Changing a nanobody's interface with a Bacteroides protein

The target is a DUF3127 domain-containing protein from Bacteroides gallinaceum: MSFEIGGKIIAVLDKRNGISASTNTPWSVQQYVIETHEQYPKKLCFDVFGEDKINQFNIQIGEELTVYFDINAREYQGRWYNSFRAWKVERTTSQPSIPAQPVIDDEKDELDILFGSSEEEPPF

The starting nanobody, numbered sequentially, is: EVQLVESGGGVVQPGGSLRLSCVASRITAPPKYMAWYRQTPGNQRDWLATINDFGDSLYADSVKGRFTVSRDNAKNTVYLQMNSLRPEDTALYYCRDLTGDYWGQGTLVTVSS

This is the structural model for those sequences.
């Protein structure tokens, strides 16, 4: 089963990190909040686990992303605690919408070519 | 106040295996991130592995491929399976709750021929 959510990153929370003294191997975990563009927007707080994934995803506040995530829940003393962990992000490189007059020039982002599929035609 | 208790340490020959356990008690919520560290005399605690509540794990290069961290959420217990042990793995091993920054008291592992 695949879970995904699209929207705008509205928060980048404090990163927890450290480094192995003997090997200089960094570790980190970080949380983010994404908000959907629906009439009644929804928010999801999700985790990225690992320095490599945090750097690879490179999530910035204000970005428009599709986040692919897993879900889990754990019980303790009759209460349930949800967790959401991202395993992939995709960026929408097409202009999100300029309904009036599109300025079609060089708005393409080179990073989408590296991470997306090669089918970028047509622009709509 | 969270209380973490490590167990499973002991004396083992090089190439041997041990399984450490860390039980969390007096918790108000299940710990999200747990980690293992070790300490030799005269040195600071050295990070070995971190595990999240999905069971994903991160490892220091010195133990990658030999150590495996795992957890049993029903028991609030985190494990460290240590294989192919070497004399340089001799240390006091600690578990840590990264969410609340709590430490256990440690369990001693001695690897000697």
């Amino acid at each position: 089963m695949s879970f995904e959510i699209g929207g705008k990153i509205i928060a980048v929370l404090d990163k927890r990190n450290g480094i192995s003294a003997s090997t200089n191997t960094p570790w980190s975990v970080q949380q983010y909040v994404i908000e959907t563009h629906e009439q009644y927007p929804k928010k999801l707080c999700f985790d990225v686990f690992g320095e490599d994934k945090i750097n690879q995803f490179n999530i910035q506040i204000g970005e428009e992303l599709t986040v692919y995530f897993d879900i889990n829940a754990r019980e303790y003393q009759g209460r349930w605690y949800n967790s959401f962990r991202a395993w992939k992000v995709e960026r929408t490189t097409s202009q999100p919408s300029i309904p009036a007059q599109p300025v079609i020039d060089d708005e393409k982002d080179e990073l989408d070519i590296l991470f997306g599929s090669s089918e970028e035609e047509p622009p709509f | 106040e969270v209380q973490l208790v490590e167990s499973g340490g002991g004396v083992v020959q090089p190439g041997g295996s041990l399984r450490l356990s860390c039980v969390a008690s007096r918790i108000t919520a299940p710990p999200k991130y747990m980690a293992w560290y070790r300490q030799t005399p005269g040195n600071q605690r050295d990070w070995l592995a971190t595990i999240n509540d999905f069971g994903d794990s991160l490892y220091a290069d010195s133990v990658k491929g030999r150590f495996t961290v795992s957890r049993d959420n029903a028991k609030n217990t985190v494990y460290l399976q240590m294989n192919s042990l070497r004399p340089e793995d001799t240390a006091l091993y600690y578990c840590r709750d990264l969410t609340g920054d709590y430490w256990g008291q440690g369990t001693l592992v001695t690897v000697s021929s």

All structures and changes in binding described here are computed predictions, not measurements.

The first step is P30K/Y33K/L58F/L98T. In the binder's CDR1, P30 rests against target R74, Y76 and Y81, while Y33 touches target V29 and F49 and hydrogen-bonds to D47. Binder L58, in CDR2, meets target F49 and G50, and L98, in CDR3, meets target W27. Predicted affinity falls sharply, so the starting design remains the baseline, the best design so far. The variant has no reliable placement on the target. Putting lysines into largely nonpolar contacts may be costly, but no single substitution can be blamed.

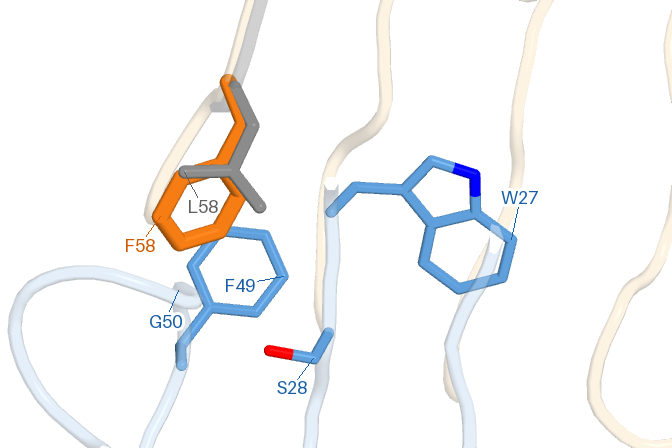
L58F, overlaid on the baseline pose near target W27, F49 and G50, with the old side chain gray, the new one orange and target residues blue. Only one of the repeated predictions is pictured each time, with dashes for its possible hydrogen bonds; the description keeps to bonds found in a majority of the models.

Next comes A29R, in CDR1, where the alanine lies against target Y81. This variant is far inferior by the score and is dropped. Its binding position is uncertain, leaving no contacts to explain the loss.

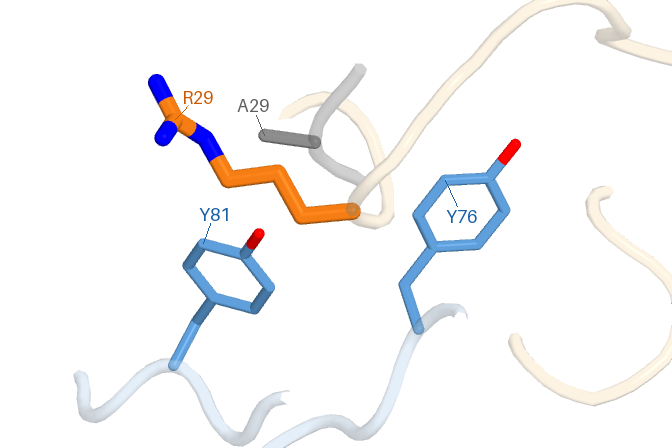
A29R, overlaid on the baseline pose beside target Y76 and Y81.

F54V changes a CDR2 ring that spans two stretches of target strand, D70 to N72 and S83 to R85. Predicted affinity falls steeply, and the phenylalanine stays. No dependable complex emerges, but valine is probably too short to cover the same surface.

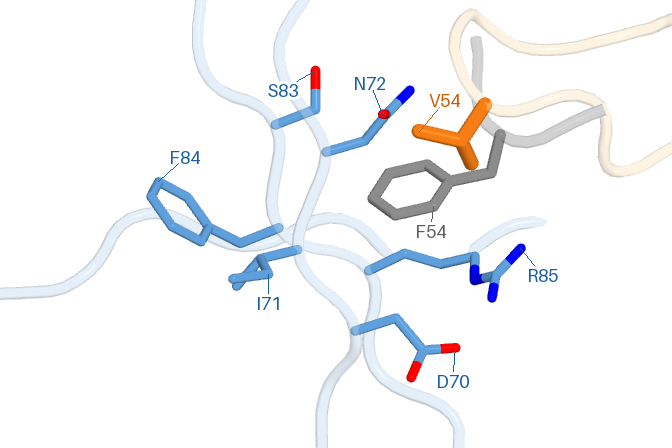
F54V in the baseline pose, with target D70 to N72 and S83 to R85.

L58Q replaces the binder leucine that touches target F49 and G50. By the score the result is much inferior, and it is set aside. The new contacts cannot be established. A polar amide plausibly makes a poorer neighbor for a phenyl ring than leucine's hydrocarbon does.

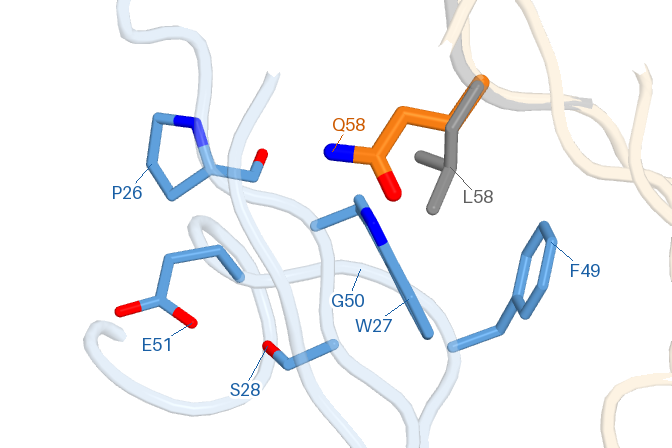
L58Q, superimposed on the baseline near target W27, F49 and G50.

D56W alters a CDR2 aspartate that lies against target F49 and forms a salt bridge with target R85. A large fall in predicted affinity follows, leaving the baseline unchanged. The variant cannot be placed with confidence. Tryptophan removes the negative charge and adds bulk, and either could be responsible.

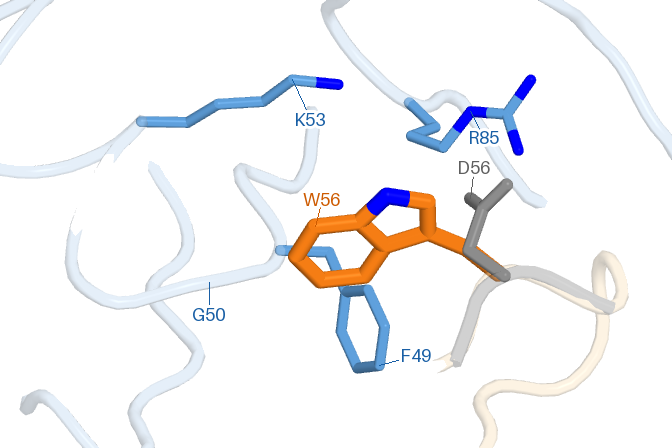
D56W, overlaid on the baseline pose near target F49, K53 and R85.

N52Y concerns another CDR2 neighbor of target F49. The tyrosine variant is far inferior by the score and is discarded. Without a trustworthy structure, crowding is only a guess: a space that fits asparagine may not admit a ring.

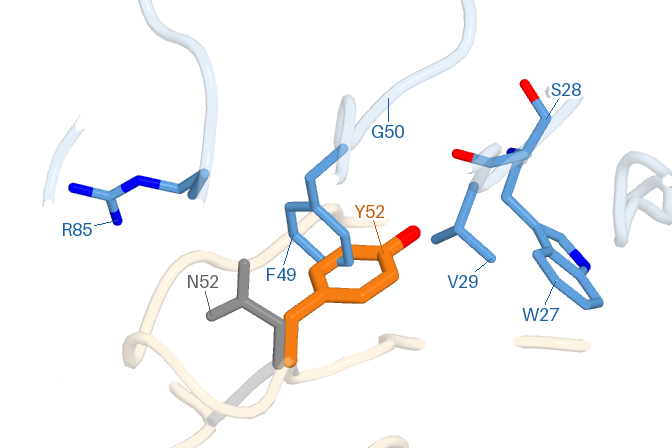
N52Y in the baseline pose, with target W27, V29, F49 and R85.

D56F returns to the binder aspartate beside target F49 and R85. Predicted affinity falls heavily, so aspartate is retained. The bound arrangement is unresolved. Both aromatics tried here remove the salt bridge, suggesting that extra nonpolar surface does not make up for it.

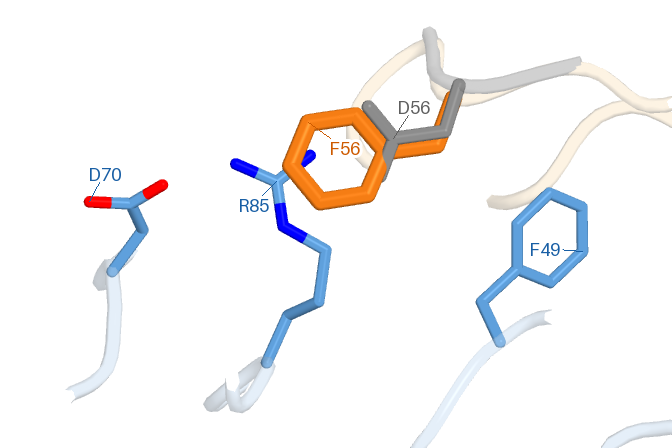
D56F, superimposed on the baseline near target F49, D70 and R85.

The next step is Y33S/I51L/D53R/F54R. Binder Y33 contacts target V29, D47 and F49, and I51 only grazes F49. Binder D53 lies against target R74 and hydrogen-bonds to S83 and, through its backbone, N72, while binder F54 covers the adjoining strands. The combination is greatly inferior by the score and is not kept. It yields no reliable complex. New arginines near target R74 and R85 could be repelled, though the loss of two aromatic rings could matter as much.

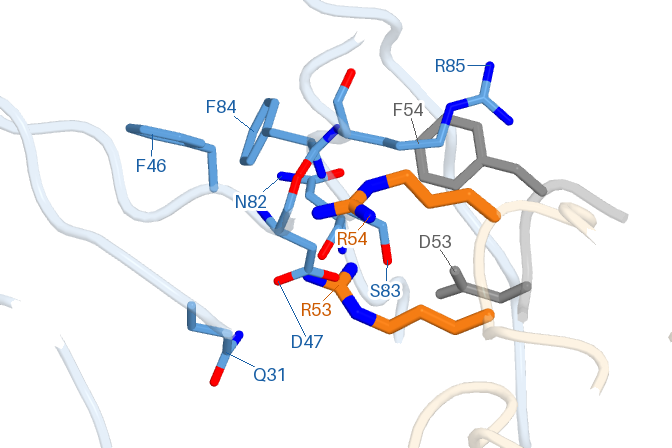
F54R and D53R, overlaid on the baseline pose near target D47, S83, F84 and R85.

T99D changes a CDR3 threonine whose backbone hydrogen-bonds to target R16. Predicted affinity rises, and this variant becomes the baseline. The backbone bond persists, while binder W47 loses its contact with target S20. A negative side chain near arginine probably adds electrostatic attraction, although no salt bridge appears at this step.

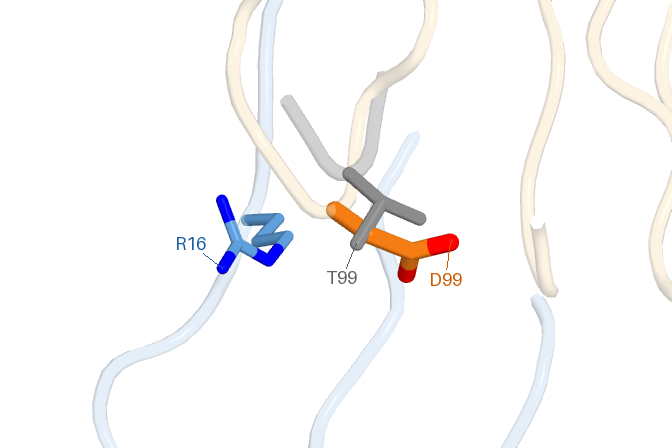
T99D beside target R16.

A29R is now tried with D99 present, again replacing the alanine against target Y81. Predicted affinity is essentially unchanged, and the substitution is not adopted. The arginine keeps the Y81 contact but brings its positive charge near target R74. The contrast with its earlier result suggests that its effect depends on the rest of the binder, though the contacts do not show how.

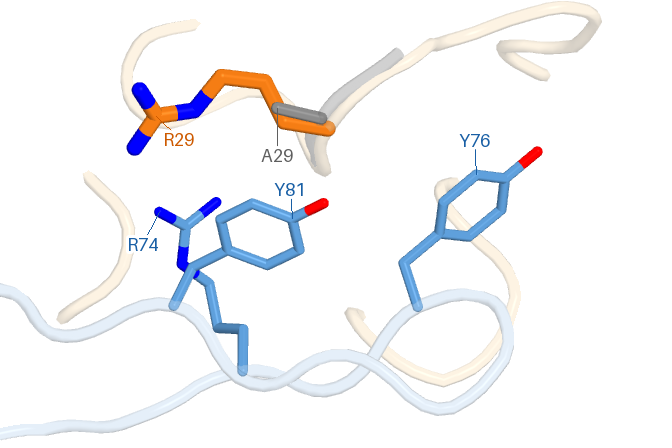
A29R with target R74, Y76 and Y81.

L58Y puts a ring in place of the binder leucine next to target F49 and G50. It is inferior by the score, and leucine stays. The tyrosine touches F49 but not G50, and the binder shifts. Binder Y33 and T50 gain contact with target W27, but binder D53 loses a salt bridge to target R74 and approaches the like-charged D47. Also lost are the backbone bond from binder I27 to target Y76 and the contact of binder D56 with F49. The larger side chain seems to be accommodated at the expense of distant interactions.

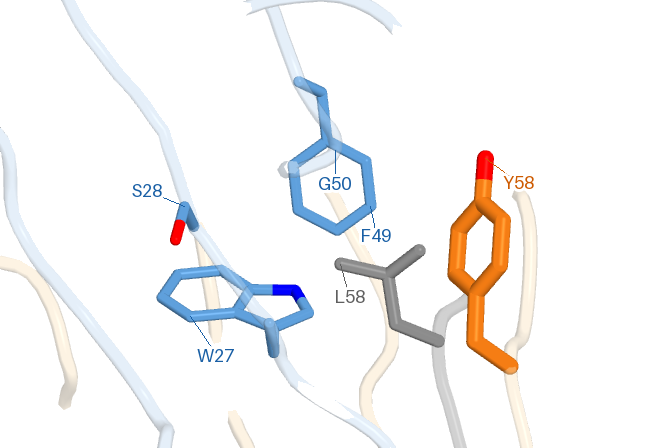
L58Y with target W27, S28, F49 and G50.

P30S replaces the CDR1 proline that nestles against target R74, Y76 and Y81 and makes a backbone hydrogen bond to R74. Predicted affinity falls a long way, so proline remains. No pose is dependable. Serine offers less nonpolar surface and more backbone freedom, which may unsettle the loop.

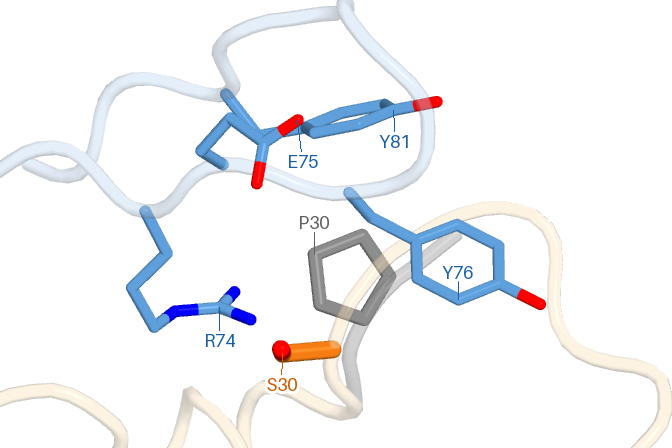
P30S in the baseline pose, near target R74, Y76 and Y81.

A29H/Y33I/L58N/Y59T spans CDR1 and CDR2. Binder A29 touches target Y81, Y33 meets target V29, D47 and F49, L58 meets target F49 and G50, and Y59 just brushes target T25. The variant is far inferior by the score and goes no further. Its placement is uncertain. Asparagine at 58 recalls the polar glutamine tried there, but the four effects cannot be separated.

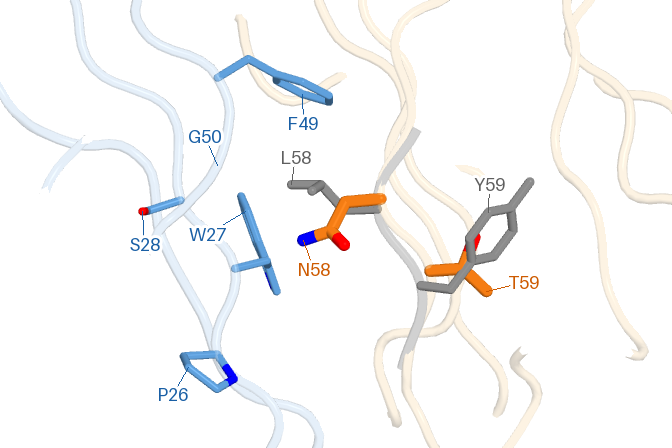
L58N and Y59T, overlaid on the baseline pose near target P26, W27, F49 and G50.

F54W enlarges the binder ring lying across target D70 to N72 and S83 to R85. The fall in predicted affinity is large, and phenylalanine is kept. Tryptophan preserves most contacts and adds a hydrogen bond to target S83, but loses target F84. Binder W47 also regains target S20. These modest changes do not readily explain so large a loss. Taken with valine, the result suggests a site sensitive to side-chain shape.

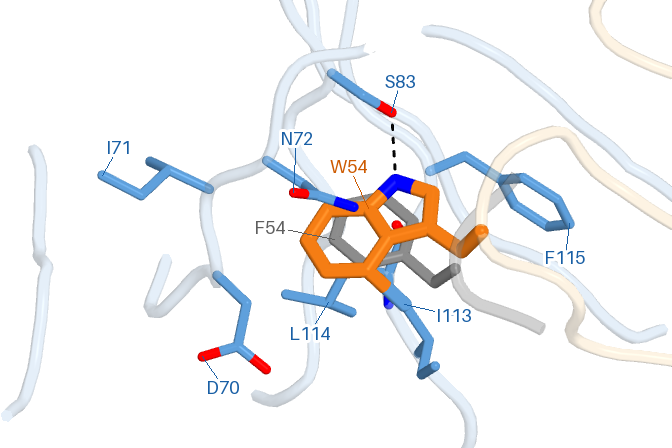
F54W with target D70, I71, N72, S83 and I113 to F115.

A29R/D56E/S57A/R96H involves all three CDRs. Binder A29 touches target Y81, and D56 touches target F49 and pairs with R85. Binder S57 and R96 make only marginal contact with target F49 and W27, respectively. This variant is superior by the score, and all four substitutions enter the baseline. R29 still touches Y81, E56 keeps the aspartate's contacts and salt bridge, A57 stays marginal, and H96 has no consistent partner. Binder T50 now also rests against target W27. Glutamate retains the charge that the aromatics removed and may reach R85 more comfortably, but the gain cannot be assigned to any one substitution.

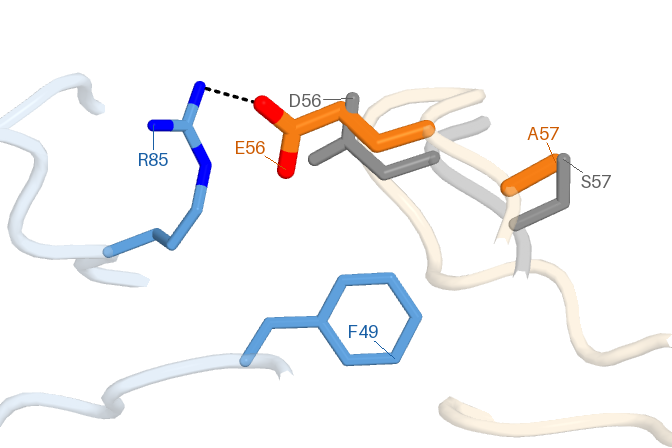
D56E and S57A with target F49 and R85.

T50I changes a CDR2 threonine that sits against target W27 and F49 and hydrogen-bonds to W27. Predicted affinity rises, and the substitution is carried forward. Isoleucine gives up the hydrogen bond but contacts both rings, and binder D61 gains a backbone hydrogen bond to target T25. A larger hydrocarbon side chain probably suits this aromatic patch better than a hydroxyl does.

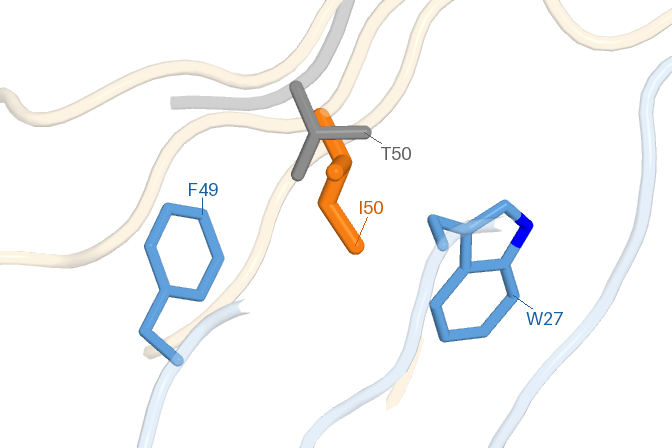
T50I with target W27 and F49.

The best design overall, far superior to the start by the score, carries A29R/T50I/D56E/S57A/R96H/T99D and has a confidently predicted interface: EVQLVESGGGVVQPGGSLRLSCVASRITRPPKYMAWYRQTPGNQRDWLAIINDFGEALYADSVKGRFTVSRDNAKNTVYLQMNSLRPEDTALYYCHDLDGDYWGQGTLVTVSS

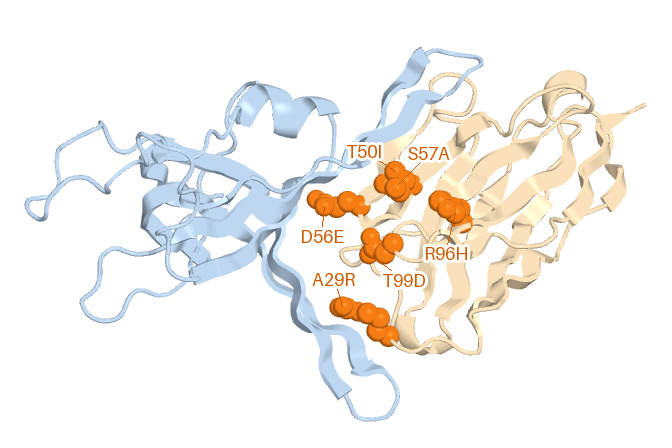
The whole final complex, with the target pale blue, the binder pale orange and side chains that differ from the start as orange spheres.

The predictions favor a binder that covers target W27 and F49 with aliphatic side chains at 50 and 58, supported by binder Y33, W47, N52 and L98. They favor phenylalanine at 54 across the target strands, and proline at 30 against target R74, Y76 and Y81. Acidic side chains complement the target's arginines: in the final model, binder D53, E56 and D99 form salt bridges with R74, R85 and R16, respectively. The binder's framework D46 hydrogen-bonds to target S20 through S22, although its importance is untested.

The changes to avoid, by the same predictions, are aromatic rings at 56, tyrosine at 52, glutamine or tyrosine at 58, serine at 30, and valine or tryptophan at 54. This surface appears to reward closely fitted nonpolar contacts and matched charges more than sheer bulk.